# Designing a nanobody against a DUF2783 protein

Our target is a DUF2783 domain-containing protein from Hyphomicrobiales: MQTTIRNPVSPDQLTLLQQVFDETCAQHQIDKASPDGEALAIILVHSLQKGLGDREKLEALAQILAENR

Our starting nanobody, numbered sequentially like the target, is: EVQLVESGGRLVRTGGSLRLSCAASGYTFGLLAMGWFRQAPGKEREVVAAINSLIGSTWYADSVKGRFTISRDNAKNTVYLQMNSLKPEDTAVYYCARLSLLSPLGPEGIEPYYWGQGTQVTVSS

Modelled complex:
Amino acid sequence: MQTTIRNPVSPDQLTLLQQVFDETCAQHQIDKASPDGEALAIILVHSLQKGLGDREKLEALAQILAENR
Amino acid sequence: EVQLVESGGRLVRTGGSLRLSCAASGYTFGLLAMGWFRQAPGKEREVVAAINSLIGSTWYADSVKGRFTISRDNAKNTVYLQMNSLKPEDTAVYYCARLSLLSPLGPEGIEPYYWGQGTQVTVSS
């Protein structure tokens, strides 16, 4: 695949990211397709890849980002 | 407003090849998560291929695996579907769609946000 330039996110990691993202967007009324929603998704993936990979830490980060968007 | 425009659909013979293109306009964010869907006459729209460059994955329906390849051109903000070894059952209107960046790829997890108008592919016997 010519467009993959970084490590794939595992299925378990994707499930976690999706749950945190969906919950945060619902709680803060963020449209997932909006610039705010896409920025949140990108930052969560980046943070997981840098080692911030447990649910509680990702949830805390997502709340801060949503509140300060 | 985001617009997705498919092109490249035409009549081809069984065994032939065809490449579809999907270009986006009115959108400055990259095409990181995109899918190709198709709808044959009398059937429901189904996902055939998807790519998510943010999470580094691709997905193909079993019916097209090994024959179809999805790819993305960063410079042109365009996503392609290369279709080889075409069969009459591939006859359908093909749509590209913008997907959620974190949706799982595959028929039960895909969450399309925007659709194109479609391009007709007809594979003759």
């Amino acid at each position: 695949m010519q467009t993959t330039i970084r490590n794939p996110v595992s299925p378990d990691q994707l499930t976690l990211l999706q749950q945190v993202f969906d919950e945060t967007c619902a709680q803060h009324q963020i449209d997932k397709a909006s610039p705010d929603g896409e920025a949140l998704a990108i930052i969560l993936v980046h943070s997981l890849q840098k080692g911030l990979g447990d649910r509680e830490k990702l949830e805390a980060l997502a709340q801060i980002l949503a509140e300060n968007r | 407003e985001v617009q997705l425009v498919e092109s490249g659909g035409r009549l081809v013979r069984t065994g032939g090849s065809l490449r579809l293109s999907c270009a986006a306009s009115g959108y400055t964010f990259g095409l990181l998560a995109m899918g190709w869907f198709r709808q044959a006459p009398g059937k429901e729209r189904e996902v055939v291929a998807a790519i998510n460059s943010l999470i580094g994955s691709t997905w193909y329906a079993d019916s097209v695996k090994g024959r179809f390849t999805i790819s993305r051109d960063n410079a042109k903000n365009t996503v392609y579907l290369q279709m080889n070894s075409l069969k009459p059952e591939d006859t359908a209107v093909y749509y590209c769609a913008r997907l959620s960046l974190l949706s799982p790829l595959g028929p039960e997890g895909i969450e399309p946000y925007y659709w194109g108008q479609g391009t007709q592919v007809t594979v003759s016997s």

Every structure and binding outcome I describe comes from computation, and none has been measured.

## CDR2 and CDR3

The first design makes two changes, Ile55Trp and Glu111Lys. The binder's Ile55, in CDR2, rests against target Val9 and Leu14 and shares a backbone hydrogen bond with Val9. Its Glu111, in CDR3, forms a salt bridge with target Lys32.

Honestly, this mutant looks like a step backward in the prediction. No reliable pose emerges, so the parent sequence, our best so far, stays put. The bulky indole may not fit, or the lysines may repel, but I can't separate the two.

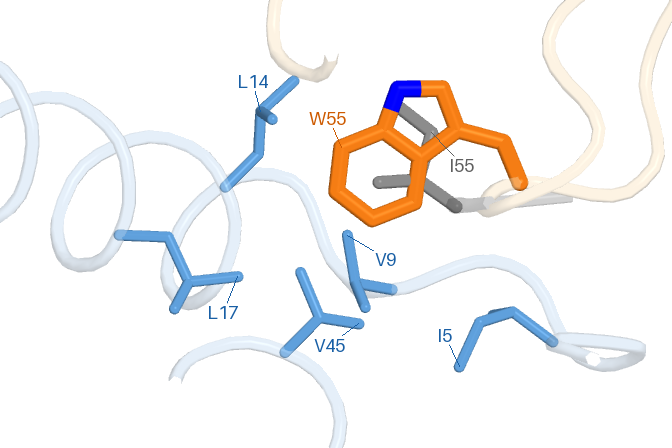
Ile55Trp near target Ile5, Val9, Leu14, Leu17 and Val45, with the old side chain gray, the new one orange and target residues blue. The close-ups each come from a single predicted structure, whose polar contacts are dashed; the text goes by what most predictions agree on, which may be fewer bonds.

Next comes Ser103Asp, at a CDR3 serine that only grazes target Leu14 and Gln18. The change is predicted to hurt binding, and we leave it behind. The binder's placement becomes uncertain, perhaps because a carboxylate is costly to shield from water beside a leucine.

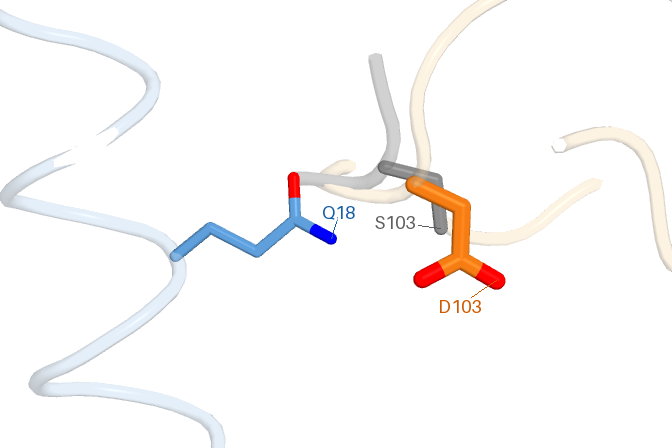
Ser103Asp beside target Gln18.

Now take Glu111Arg alone, reversing the charge that pairs with target Lys32. If I had to sum up the prediction in a word, it'd be neutral. The arginine finds no lasting partner, which suggests this salt bridge contributes little. The parent sequence keeps its glutamate.

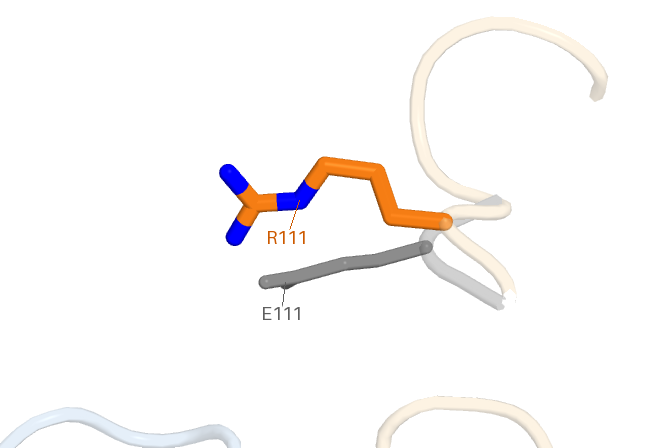
Glu111Arg, with the old binder laid onto the new pose and no target residue close enough to draw.

Back in CDR2, Leu54Gln replaces a leucine lying against Ile42 and Val45 on a target helix. Honestly, the modelled mutant looks like a setback. It has no dependable pose, plausibly because a polar amide suits that hydrophobic patch poorly. Leucine stays.

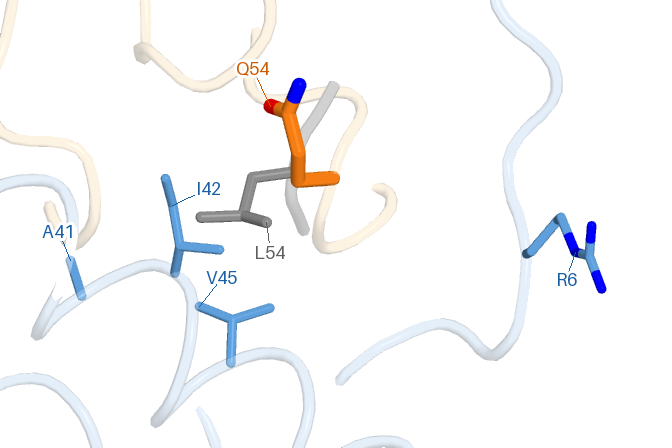
Leu54Gln with target Arg6, Ala41, Ile42 and Val45.

The next design combines Pro104Ser and Glu111Trp in CDR3, where the proline touches target Leu14 and the glutamate pairs with target Lys32. Together, these changes hurt predicted binding, and neither is kept. I have no trustworthy pose to inspect. Losing proline may loosen the loop, but the large tryptophan could also be responsible.

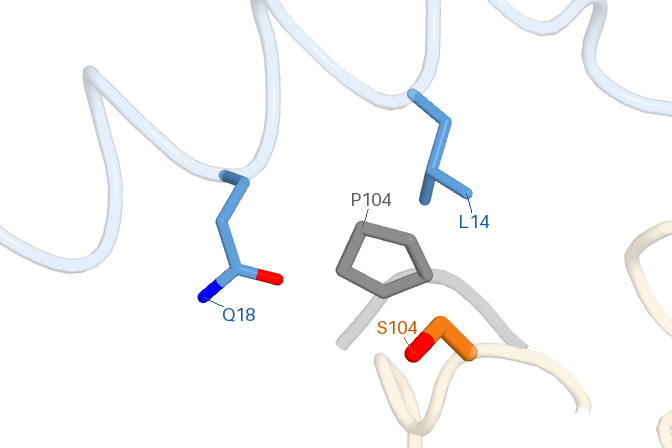
Pro104Ser near target Leu14 and Gln18.

Now we pair Ile55Tyr with Arg98Asn. The isoleucine sits against target Val9 and Leu14, while the CDR3 arginine makes a salt bridge to target Glu38. In a word, the computed outcome is worse, so both changes are dropped. The complex doesn't settle convincingly. Crowding by the ring, loss of the charge pair, or both could explain that.

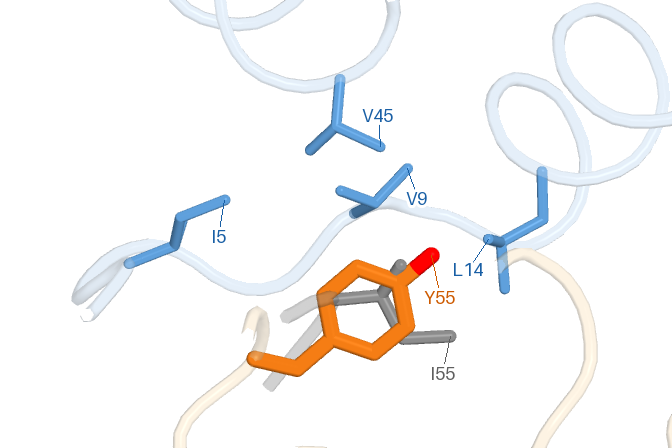
Ile55Tyr with target Ile5, Val9, Leu14 and Val45.

What about Arg98Lys by itself, at that same bridge to target Glu38? Honestly, this mutant looks like an improvement in the model, and it becomes the parent sequence. Lysine keeps the salt bridge. Its smaller charged tip may fit more comfortably, though the contacts alone don't explain the gain.

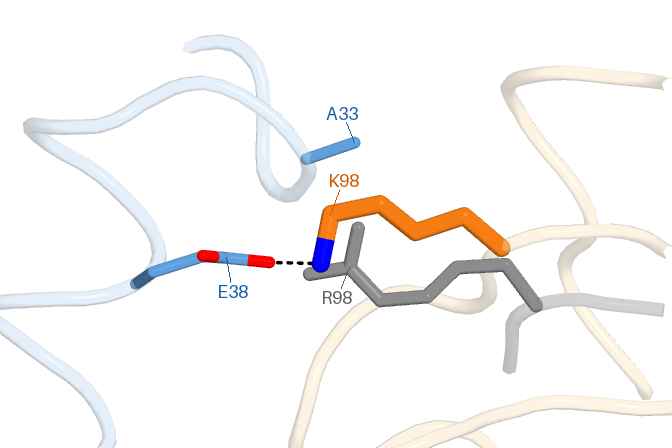
Arg98Lys with target Ala33 and Glu38.

## CDR1 and the target stretch from Lys32 to Ile42

Phe29Ile takes us to CDR1, where the phenylalanine leans on target Pro35 and Glu38. The change badly hurts predicted binding and is discarded. No clear binding arrangement survives. My guess is that a branched side chain sits awkwardly where a flat ring covers the start of this helix.

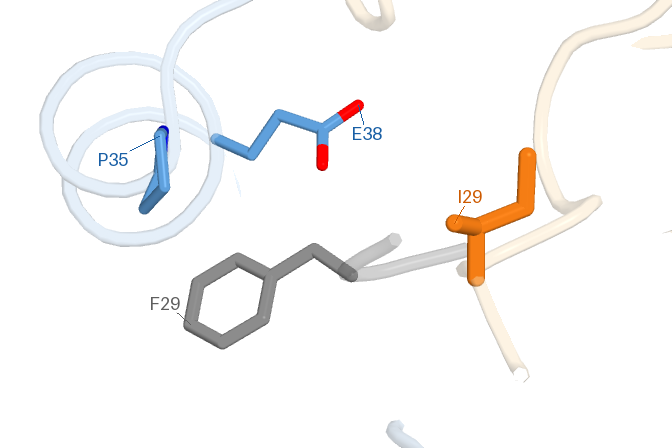
Phe29Ile beside target Pro35 and Glu38.

Then we have Leu32Ile in CDR1 with Ser53Thr in CDR2. The leucine just brushes target Ile42, and the serine has no consistent contact with the target. My one word for this prediction would be better, and both changes join the parent sequence.

Yet isoleucine still only brushes Ile42, and threonine finds no regular partner, so the contacts offer no explanation. Both new residues branch near the backbone and might steady their loops, but I can't credit either individually.

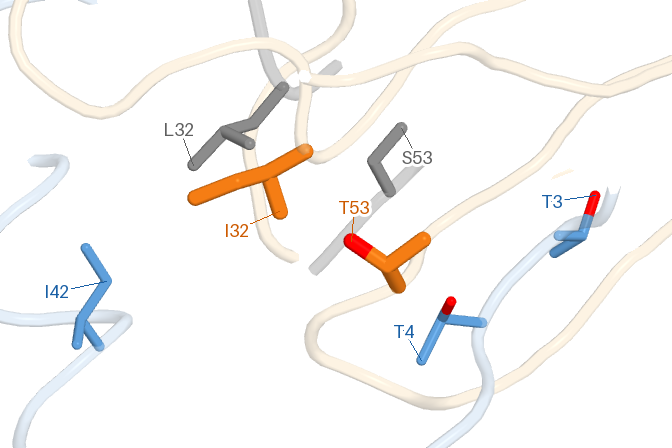
Leu32Ile and Ser53Thr with target Thr3, Thr4 and Ile42.

Tyr113Trp enlarges a CDR3 ring that rests on Lys32 and Ala33 in a target loop. Honestly, the modelled mutant looks like a big step backward, and tyrosine stays.

Tryptophan keeps those contacts and reaches target Glu38, while binder Leu102 picks up target Leu14. So extra contact need not mean a better design. The larger ring might disturb the charge pairing around Glu38, but that is speculation.

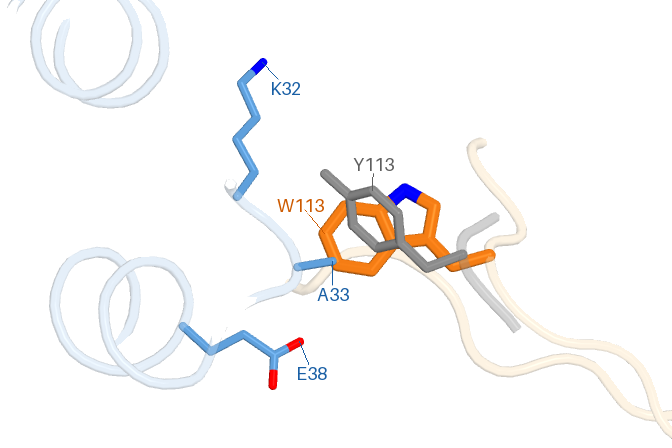
Tyr113Trp with target Lys32, Ala33 and Glu38.

Phe29Gly removes the CDR1 ring, which in the current parent sequence covers target Pro35, Glu38, Ala39 and Ile42. The change is expected to hurt binding, and we don't keep it.

Glycine makes no lasting contact. Binder Tyr113 gains a hydrogen bond to target Glu38 but lets go of target Lys32. The new bond apparently can't repay the lost packing.

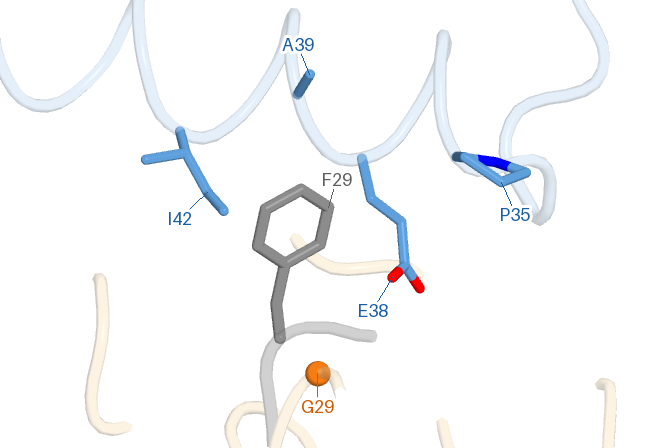
Phe29Gly with target Pro35, Glu38, Ala39 and Ile42.

## The helical face around target Ala41 and its neighboring loop

Leu101Pro alters a CDR3 leucine that contacts target Glu38, Ala41 and Ile42. If I had to give the predicted result one word, it'd be better, and proline enters the parent sequence.

It holds on to Glu38 and Ala41 and trades Ile42 for target Phe21. Proline is compact and nonpolar, and it restricts the backbone, so it may both fit this spot and hold the loop in a useful shape.

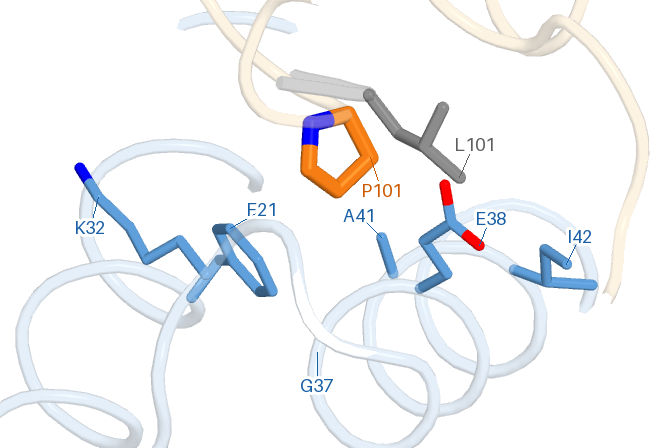
Leu101Pro among target Phe21, Lys32, Gly37, Glu38, Ala41 and Ile42.

Pro101Tyr now puts an aromatic ring where that proline meets target Phe21, Glu38 and Ala41. Honestly, this looks like a major setback in the prediction, so proline remains. The binder can no longer be placed reliably. Tyrosine is probably too large for a space that accommodates leucine or proline.

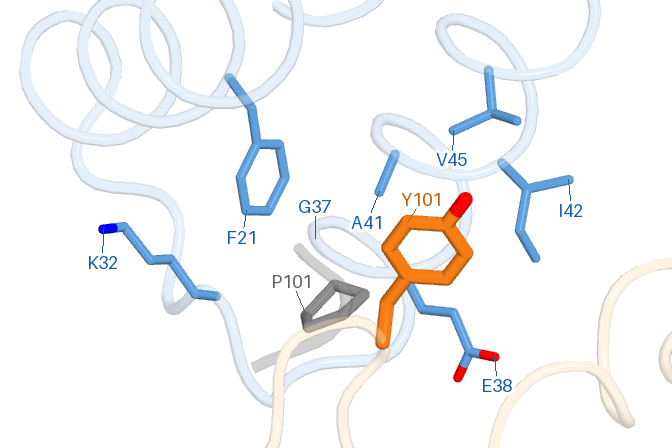
Pro101Tyr among target Phe21, Lys32, Gly37, Glu38, Ala41, Ile42 and Val45.

Phe29Tyr adds a hydroxyl to the binder ring lying over target Pro35, Glu38, Ala39 and Ile42. The change is neutral for predicted binding, and the parent sequence retains phenylalanine. Tyrosine touches the same residues. Set beside isoleucine and glycine, this suggests that the aromatic ring is what matters.

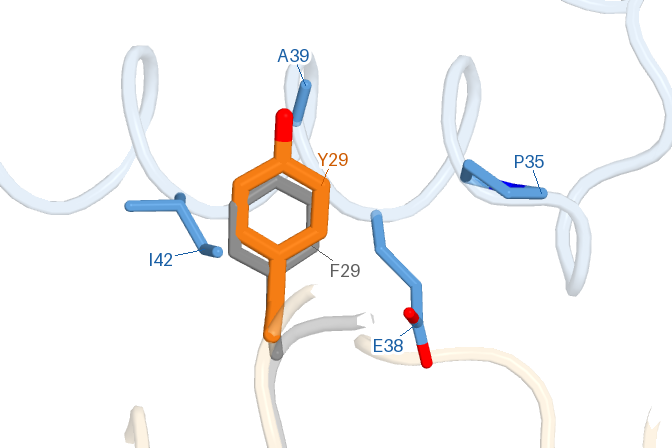
Phe29Tyr with target Pro35, Glu38, Ala39 and Ile42.

With Leu54His we return to the CDR2 leucine, now nestled against target Ala41, Ile42 and Val45. Summed up briefly, the prediction is much worse, and leucine stays. Histidine still reaches Ile42 and Val45 but loses Ala41. As with glutamine, I suspect that a polar side chain is a poor match for this greasy surface.

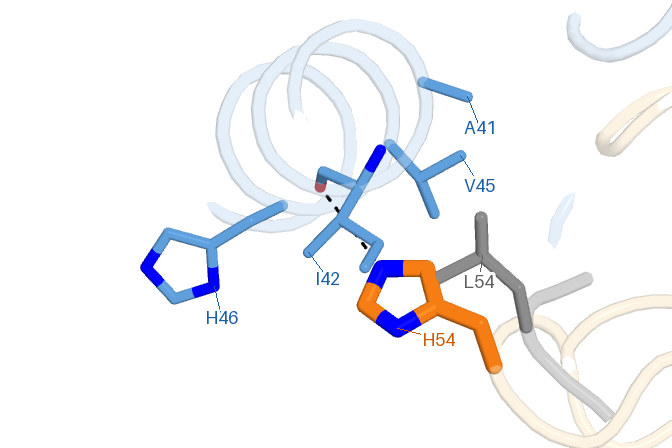
Leu54His with target Ala41, Ile42, Val45 and His46.

Pro101Asn offers a small amide in place of the proline against target Phe21, Glu38 and Ala41. The change sharply hurts modelled binding and is set aside. No credible pose appears. Since asparagine is no larger than the original leucine, size can't be the whole story, and this site probably needs nonpolar character too.

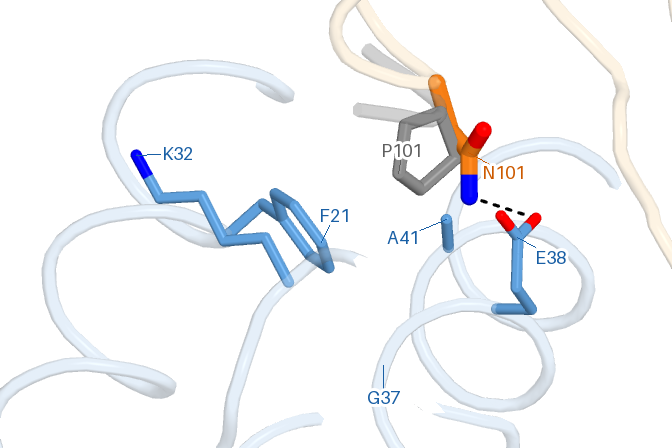
Pro101Asn among target Phe21, Lys32, Gly37, Glu38 and Ala41.

Tyr113Asp swaps the binder ring on target Lys32 and Ala33 for a short acid. Honestly, this mutant looks like a long step backward in the model, and it isn't kept.

Aspartate still touches Ala33 but sits near target Asp31, where repulsion is likely. Elsewhere, binder Phe29 loses target Glu38 and Ile42, and binder Glu111 loses its salt bridge. New contacts, from binder Tyr27 to target Pro35 and binder Pro104 to target Gln18, seem not to compensate.

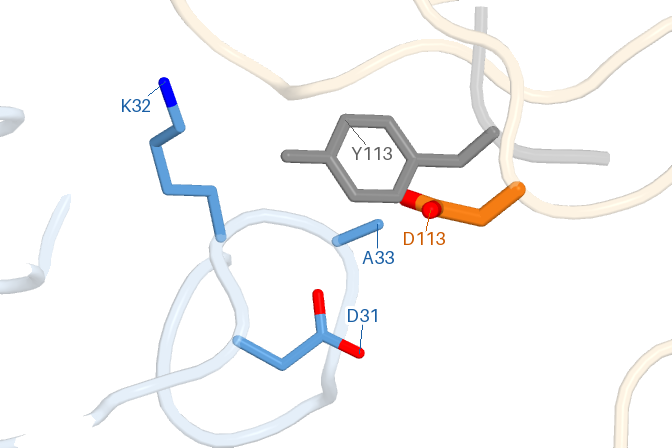
Tyr113Asp with target Asp31, Lys32 and Ala33.

## The whole interface

The best design carries Leu32Ile, Ser53Thr, Arg98Lys and Leu101Pro. It is predicted to be far better than the start, with a confidently modelled interface.

Here is its sequence: EVQLVESGGRLVRTGGSLRLSCAASGYTFGLIAMGWFRQAPGKEREVVAAINTLIGSTWYADSVKGRFTISRDNAKNTVYLQMNSLKPEDTAVYYCAKLSPLSPLGPEGIEPYYWGQGTQVTVSS

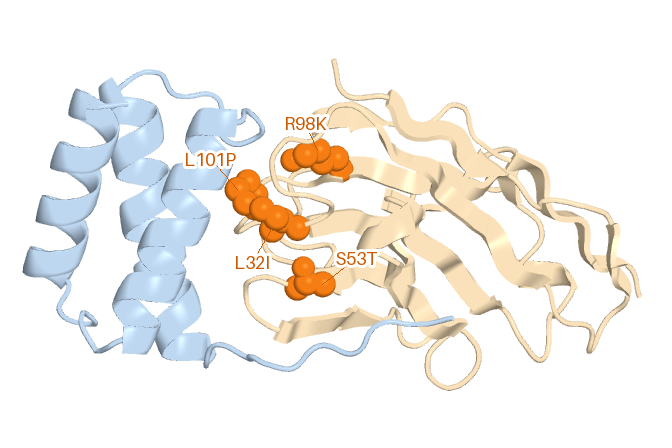
The final complex, with the target pale blue, the binder pale orange and side chains that differ from the start as orange spheres.

So what does this target want? The predictions favor close, nonpolar packing around target Ala41, Ile42 and Val45. On the binder, that means an aromatic ring at 29, leucine at 54 and a compact nonpolar residue at 101, where proline does best of those tried. They also favor lysine at 98 opposite target Glu38, and tyrosine at 113 against the target's Lys32 and Ala33. Binder Ile32 and Thr53 are favored as a pair, with Ile32 touching target Glu38 and Ile42 in the final model.

Binder Ile55 holds target Val9 and Leu14, while binder Leu102 lies against target Leu17, Gln18, Phe21 and Ala41, although neither position is tested alone. The salt bridge from binder Glu111 appears dispensable.

The predictions argue against polar side chains at 54, bulky or polar ones at 101, losing the ring at 29, aspartate at 103, and either tryptophan or aspartate at 113.